# Design review: a nanobody against a Brevundimonas DUF559 protein

The target is a DUF559 domain-containing protein from Brevundimonas. Its binding site combines an exposed β-strand with the neighboring face of a helix, forming a hydrophobic patch bordered by charged side chains.

Target sequence: MPDGISYTRAKAMRRVMTPPEARLWACLRGSRFRNLKYRRQHPVGPYILDFYCAAARLGVEIDGMGHASDEQAAHDRRRTAWLGGQGIKVIRLRAEDVRTELDGVLTFIGEAVRARLRD

Starting nanobody (VHH) sequence: QVQLVESGGGLVQAGGSLRLSCAVSGRLFGLYLNGWFRQAPGKEREFVAGIDGSGRSAYVADSAKGRFTISRDNAKNSVYLQMDSLKPEDTALYYCAAFANYTGETRLDESEVVYWGQGTQVTVSS

Co-folded model of the target and the binder:
């Protein structure tokens, strides 16, 4: 069983979305986008992905403009390496692109999914 | 939809230079990692150079390292391959390619290319 704190935290995060997350999720949920299932706030090992398509093993994350520190960069490298070991790749989207260029963002996600499914 | 159109190929003498251009149509050009591949007659297509969406991280294959430089101009939606000190072995059809820009990825594998250009011929005479 997952520990109670991790399970509760994951459920709470699924109910609370930032505006760009909500905008993208409205397009992805219910297999609306190219008939593929996406999950939001998907736990995988020690990490949680904003959105995840299991069929393509593709994570999709929306970054705000945060402060990049050496510690944060090191964490990101460890996370990327761990996910890669699981066969999972991640694309990062800027919140502004989701806000102002949503159709292009969806096209990009579809392209990344197609590339993953070719093999 | 993204379209890639190469230009700048041609015939050049060994030791010469050429600059290849790739005009990229479509929105969100900066989301893509872009690169160049080439295919010589009778050989497999091979990676030449790649550059991320910001233009700050670039990688050049060992066979071209020190001679070729990749760059991009996001204001013009263009990617460039400057080829100096050309050798007859550089003779090939050169393709512009666009990749999904996965976090932490620096490998540019042909299997991950999302869009290809039509190719531009480079011929280096001895």
């Amino acid at each position: 069983m997952p520990d109670g704190i991790s399970y509760t935290r994951a459920k709470a995060m699924r109910r609370v979305m930032t505006p760009p997350e909500a905008r993208l999720w409205a397009c992805l949920r219910g297999s609306r986008f190219r008939n593929l299932k996406y999950r939001r706030q998907h736990p995988v090992g020690p990490y949680i992905l904003d959105f995840y398509c299991a069929a393509a093993r593709l994570g999709v994350e929306i970054d705000g403009m945060g402060h990049a520190s050496d510690e944060q960069a090191a964490h990101d490298r460890r996370r990327t390496a761990w996910l890669g070991g699981q066969g999972i790749k991640v694309i990062r989207l800027r919140a502004e692109d989701v806000r102002t260029e949503l159709d292009g963002v969806l096209t990009f996600i579809g392209e990344a999914v197609r590339a993953r499914l070719r093999d | 939809q993204v379209q890639l159109v190469e230009s700048g190929g041609g015939l050049v003498q060994a030791g010469g230079s050429l600059r290849l251009s790739c005009a990229v149509s479509g929105r969100l050009f900066g989301l893509y990692l872009n690169g160049w591949f080439r295919q010589a007659p009778g050989k497999e297509r091979e990676f030449v150079a790649g550059i991320d969406g910001s233009g700050r991280s670039a990688y050049v294959a060992d066979s071209a390292k020190g001679r070729f430089t990749i760059s991009r101009d996001n204001a013009k939606n263009s990617v460039y391959l400057q080829m100096d000190s050309l050798k007859p072995e550089d003779t090939a059809l050169y393709y512009c390619a666009a990749f999904a820009n996965y976090t932490g990825e620096t490998r540019l594998d042909e299997s991950e290319v999302v869009y290809w250009g039509q190719g531009t011929q480079v011929t280096v005479s001895s």

Numbering runs sequentially along each chain and follows no antibody scheme. All structures and outcomes here are computed, so experiments might show something different.

In the starting model, the binder's CDR1 lies across the target from Asp97 to Glu111, covering Val105 and Phe108. CDR3 meets the target strand from Lys89 to Arg92, then returns to the helix near Glu111. Each trial makes one or more swaps in the parent, meaning the best design up to that point, and is judged against it.

## The hydrophobic patch and its rim

Trial 1 combines L31F and Y102W. The binder's Leu31 rests against target Phe108, and its Tyr102 lies on target Leu58, Lys89 and Ile91. The variant's predicted affinity sinks far below the parent's, and both swaps are dropped. The model cannot place this binder reliably, so there are no new contacts to read. Both swaps add bulk and may crowd the interface, but their effects cannot be separated.

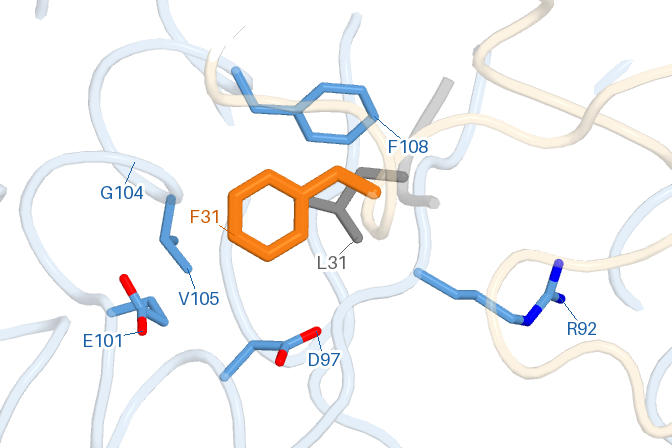
The L31F swap near target Val105 and Phe108, with the old side chain in gray, the new one in orange and target residues in blue. These views use one predicted model apiece and draw its polar contacts as dashes; the text counts only contacts that most of the models share.

Trial 2 makes Y32M and Y115V. Both binder tyrosines touch and hydrogen-bond to target Glu111, and Tyr32 also meets target Phe108. With these swaps, recognition of the target is expected to deteriorate sharply, so the parent stays. No dependable bound structure emerges. Removing both rings and their hydroxyls plausibly leaves too little to hold this part of the helix.

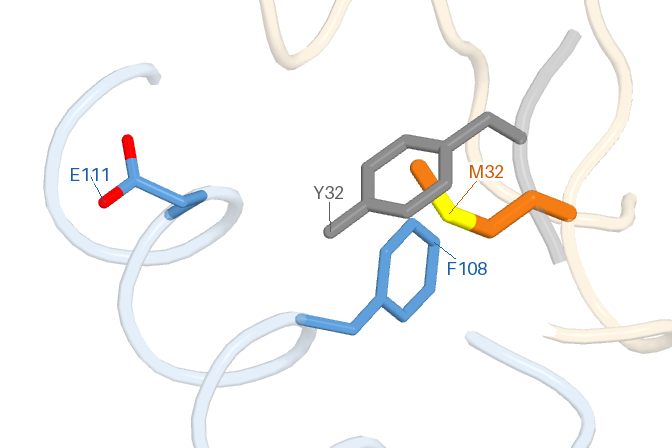
The Y32M swap beside target Phe108 and Glu111.

## The exposed strand and the CDR1 surface

Trial 3 tests T103V alone. Binder Thr103 pairs backbone to backbone with target Val90, makes further hydrogen bonds to the Val90 backbone and to Arg92, and leans on both residues. The swap is predicted to enhance binding, and it is carried forward. Val103 keeps the backbone pairing and the packing, reaches target Asp76, and forms a hydrogen bond from its backbone to target Thr80. The threonine hydroxyl seems dispensable, and the gain may come from a better fit against the helix bearing Thr80.

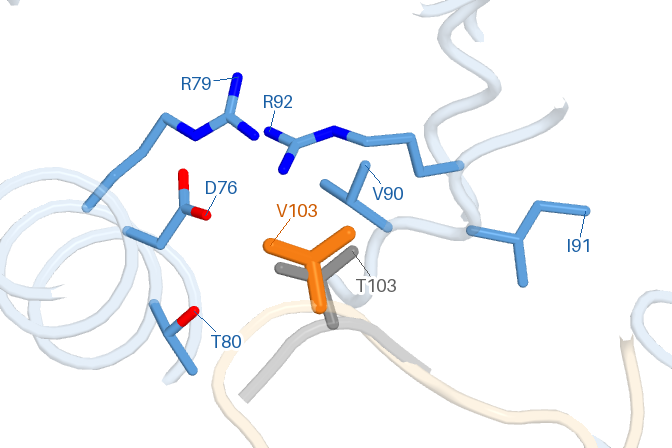
The T103V swap among target Asp76, Thr80, Val90 and Arg92.

Trial 4 pairs L31F with Y102V. In this parent, binder Leu31 touches target Leu93 and Phe108, while binder Tyr102 still covers target Leu58, Lys89 and Ile91. In the modeled complex, the variant is predicted to bind far less favorably and is set aside. Its position on the target is too uncertain to interpret. Valine may be too short to span the surface under the tyrosine, though L31F could share the blame.

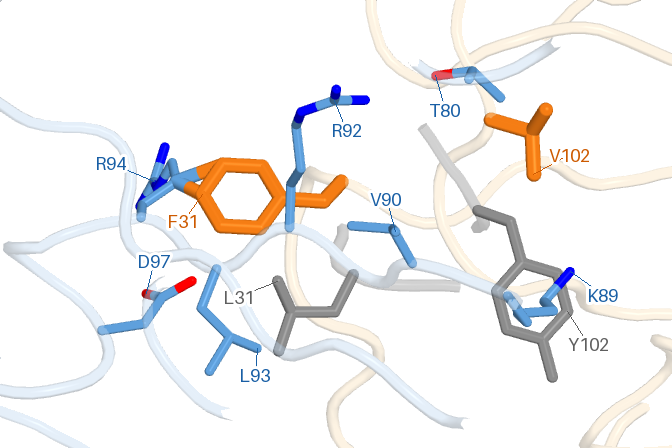
The Y102V and L31F swaps, with target residues including Lys89, Val90, Leu93 and Asp97.

Trial 5 introduces G30R and E112Y. Binder Gly30 has no lasting contact with the target, and binder Glu112 only grazes target Lys89, Ala115 and Arg116. Predicted affinity rises far above the parent's, and both swaps are kept. Arg30 forms a salt bridge with target Asp97, despite lying near the positive charge of target Arg94. Tyr112 rests against target Lys89 and hydrogen-bonds to it. Elsewhere, binder Tyr102 gains packing against target Ala112 and a hydrogen bond to its backbone, while binder Tyr32 lets go of target Glu111. Added holds at opposite ends of the site may explain the gain, but neither swap can be credited alone.

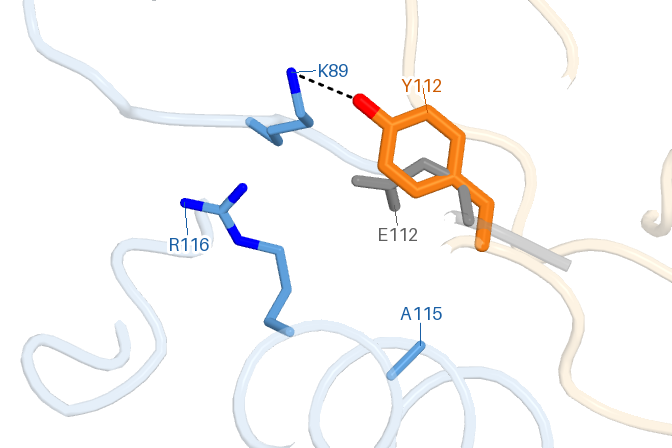
The E112Y swap near target Lys89, Ala115 and Arg116.

Trial 6 makes L28F and L31Y. Binder Leu28 sits among target Asp97, Glu101, Gly104 and Val105, and binder Leu31 touches target Phe108. Should both swaps be made, recognition is predicted to deteriorate, so the leucines stay. Phe28 meets the same neighbors as before. Tyr31 adds contact with target Leu93 and Asp97, hydrogen-bonding to Asp97 and the Arg94 backbone, but binder Arg30 loses its salt bridge. The tyrosine may compete with that arginine for Asp97, so its new contacts could cost more than they bring.

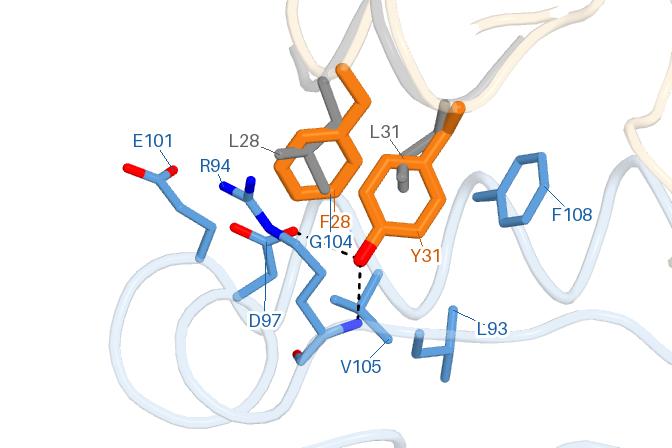
The L28F and L31Y swaps against target Leu93, Asp97, Glu101, Val105 and Phe108.

## The tyrosines along the helix

Trial 7 combines Y32S and Y102F. Binder Tyr32 leans on target Phe108. Binder Tyr102 lies in a pocket of target Leu58, Lys89, Ile91, Ala112 and Arg116, with its hydrogen bond to the Ala112 backbone. As modeled, the pair appears to impair binding severely, and the parent is retained. Ser32 makes no stable contact, while Phe102 fills the same pocket without the hydrogen bond. Contacts from binder Leu28 to target Glu101 and from binder Val113 to target Arg118 also lapse. Both the lost ring at 32 and the lost hydroxyl at 102 may contribute.

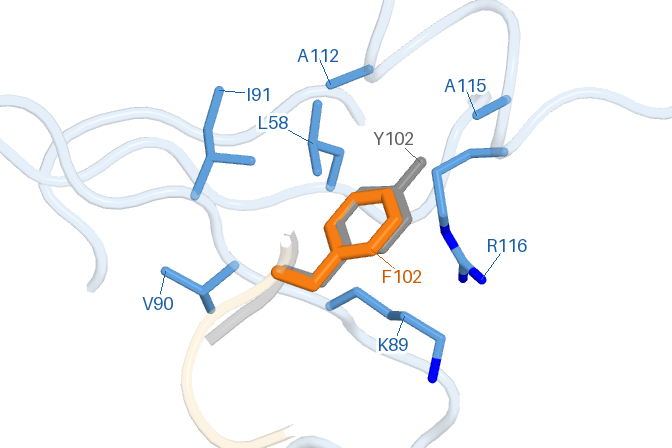
The Y102F swap among target Leu58, Lys89, Ile91, Ala112 and Arg116.

Trial 8 tests L28Y with Y102D. Binder Leu28 occupies the surface by target Gly104 and Val105, and binder Tyr102 fills its pocket between strand and helix. The variant is expected to bind far less favorably than the parent and is discarded. No trustworthy binding arrangement is found. A short, charged aspartate is probably ill suited to the pocket's nonpolar surfaces, although the larger residue at 28 may also interfere.

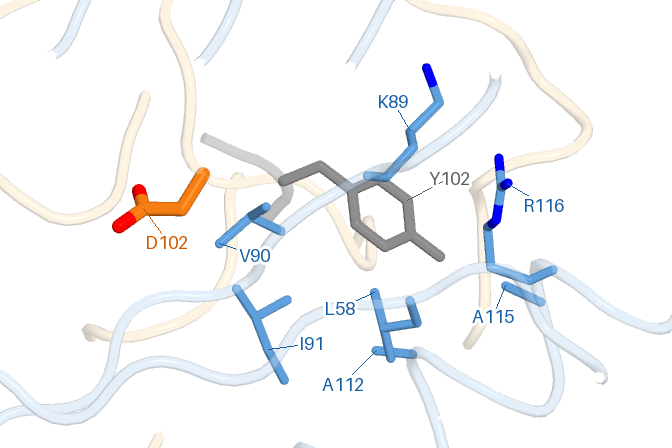
The Y102D swap, with the variant laid onto the parent's pose, near target Leu58, Lys89, Ile91 and Ala112.

Trial 9 makes Y32H and Y115P. Binder Tyr32 contacts target Phe108, and binder Tyr115 lies against target Glu111 and hydrogen-bonds to it. Computed affinity falls far below the parent's, and neither swap is kept. His32 still touches Phe108 and adds a hydrogen bond to Glu111, but Pro115 has no lasting hold on the target. This points toward the loss of Tyr115, perhaps with backbone strain from proline, though a cost from histidine is not excluded.

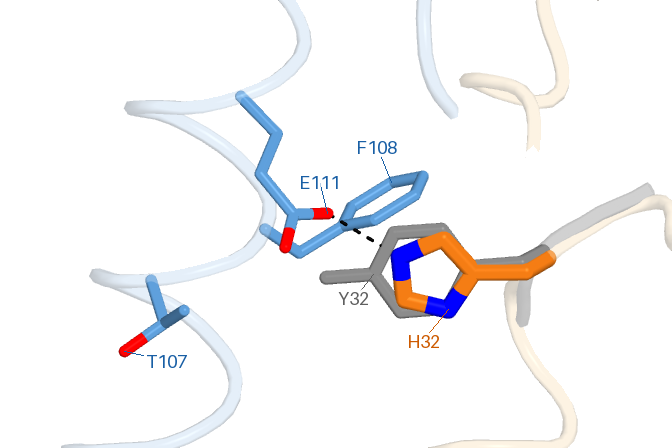
The Y32H swap beside target Thr107, Phe108 and Glu111.

## The strand's basic residues and the adjoining pocket

Trial 10 combines V103E and R107I. Binder Val103 pairs with the backbone of target Val90 and touches Val90, Ile91 and Arg92, while binder Arg107 has no regular partner on the target. With these swaps, recognition is expected to improve, and the variant becomes the parent. Glu103 preserves the backbone pairing, forms a salt bridge with target Arg92 and hydrogen-bonds to target Thr80. Ile107 only brushes target Lys89. The new charge pair is a likely explanation, but removing an arginine near this basic strand could help too.

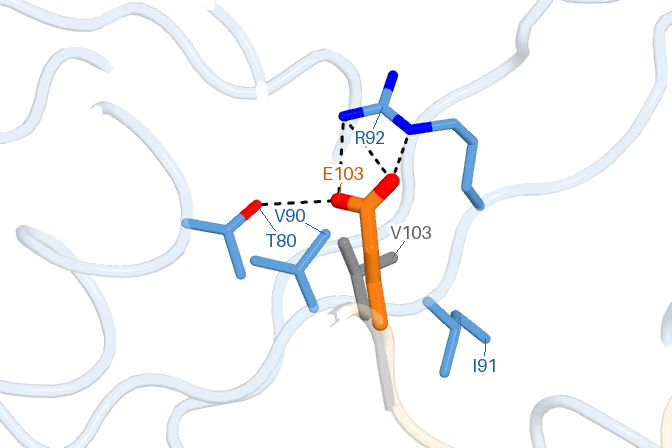
The V103E swap with target Thr80, Val90, Ile91 and Arg92.

Trial 11 tests E105D, shortening a binder glutamate that forms a salt bridge with target Lys89. The modeled swap appears to leave binding about the same, so Glu105 stays. Asp105 makes the same salt bridge, probably because the flexible lysine can accommodate either length.

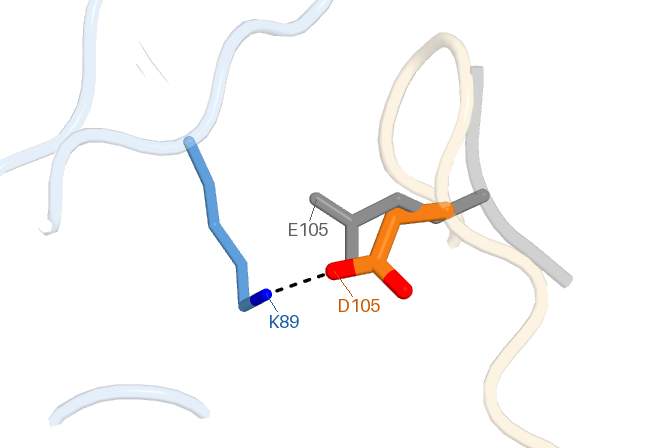
The E105D swap next to target Lys89.

Trial 12 pairs Y102F with V114A. Binder Tyr102 sits in its pocket, bonded to the backbone of target Ala112, and binder Val114 touches target Glu111. The variant is predicted to bind less favorably, and the parent stands. Phe102 keeps the pocket contacts but lacks the hydrogen bond, and Ala114 still reaches Glu111. Together with trial 7, this suggests that the hydroxyl matters, although Y102F is not isolated in either case.

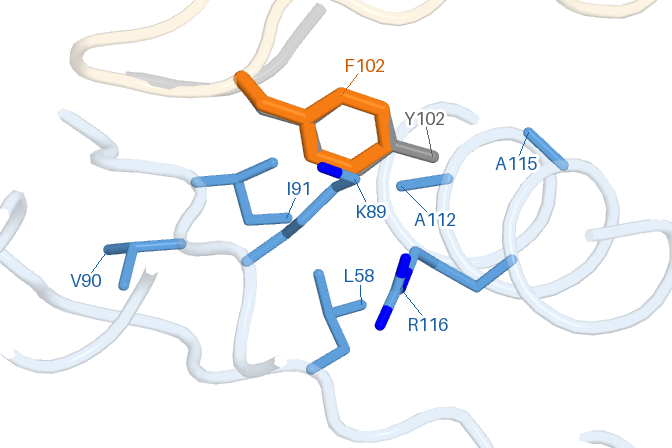
The Y102F swap, shown with target Leu58, Ile91, Ala112 and Arg116.

## In and behind the helix-facing surface

Trial 13 makes L31F and Y112L. Binder Leu31 meets target Phe108, and binder Tyr112 now rests on target Ala115. The variant's predicted affinity drops below the parent's, so it is not adopted. Phe31 spreads over target Asp97, Gly104, Val105 and Phe108, while Leu112 makes only glancing contact with target Arg118. Binder Arg27 and Leu28 lose touch with target Gly104 and Asp97, respectively. The larger ring at 31 may displace its neighbors, and losing the ring at 112 may add to the cost.

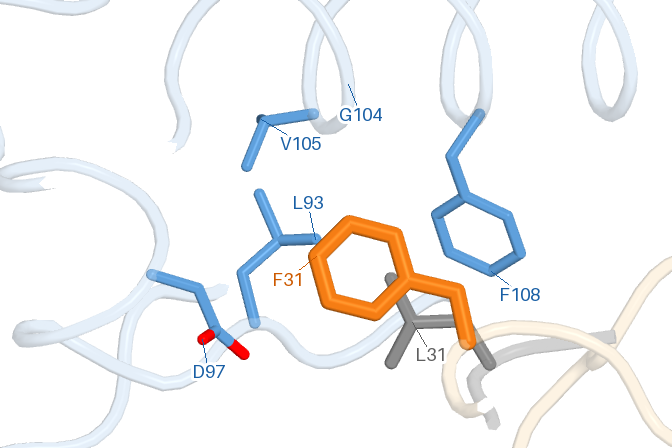
The L31F swap among target Asp97, Gly104, Val105 and Phe108.

Trial 14 tests N34V, at a binder asparagine with no persistent target contact. Should this swap be made, recognition is predicted to deteriorate, so Asn34 remains. Val34 does not engage the target either, and contacts shift nearby: binder Asn101 leaves target Phe108, for example, while binder Leu31 gains target Leu93. These mixed changes do not explain the result, though an indirect effect on loop shape is possible.

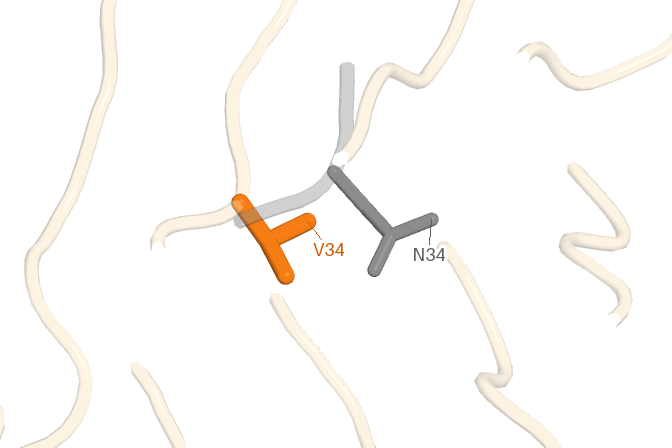
The N34V swap, with no target residue close enough to be drawn.

## The strand edge at target Val90

Trial 15 makes E103D. Binder Glu103 pairs with the backbone of target Val90, hydrogen-bonds to Thr80 and forms a salt bridge with Arg92. The variant is computed to bind about as favorably as the parent, which is retained. Asp103 preserves each of these bonds, suggesting that either acid has enough reach.

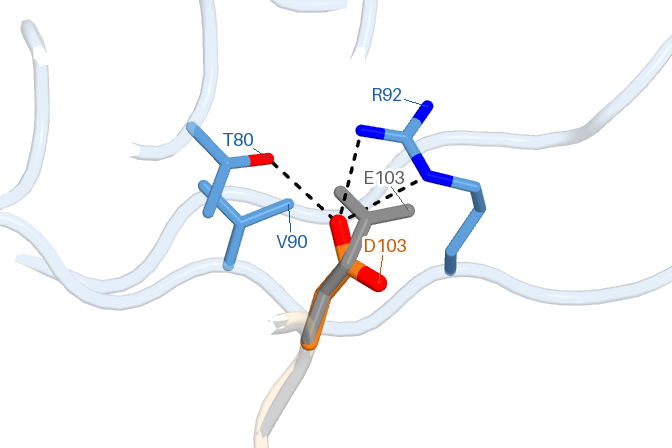
The E103D swap beside target Thr80, Val90 and Arg92.

## The whole interface

The best design overall comes from trial 10. It differs from the start by G30R, T103E (by way of valine), R107I and E112Y. It is predicted to bind far better than the starting nanobody, and its interface is modeled with confidence.

Final sequence: QVQLVESGGGLVQAGGSLRLSCAVSGRLFRLYLNGWFRQAPGKEREFVAGIDGSGRSAYVADSAKGRFTISRDNAKNSVYLQMDSLKPEDTALYYCAAFANYEGETILDESYVVYWGQGTQVTVSS

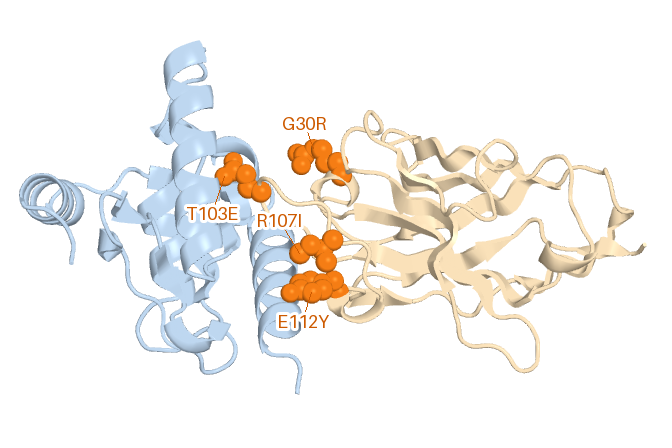
The final complex, with the target in pale blue, the binder in pale orange and side chains that differ from the start as orange spheres.

Along the target's strand, the predictions favor a binder that pairs its backbone with Val90 and offers acids to the basic side chains. Binder position 103 faces Arg92 and position 105 faces Lys89, and glutamate or aspartate serves at either. In the adjoining pocket, they favor tyrosine at binder position 102, with its ring against target Leu58 and Ile91 and its hydroxyl toward the Ala112 backbone.

Along the helix, they favor leucines at binder positions 28 and 31, and tyrosines at 32 and 115 to meet target Phe108 and Glu111. At the margins, binder Arg27 and Arg30 pair with target Glu101 and Asp97, and binder Tyr112 rests on target Ala115. The support for Arg30 and Tyr112 comes mainly from their joint introduction.

The predictions argue against aromatic bulk at binder positions 28 and 31, and against replacing the binder's Tyr32, Tyr102 or Tyr115, though all of this evidence comes from paired swaps. They also disfavor valine in place of binder Asn34, even though that position makes no lasting contact with the target.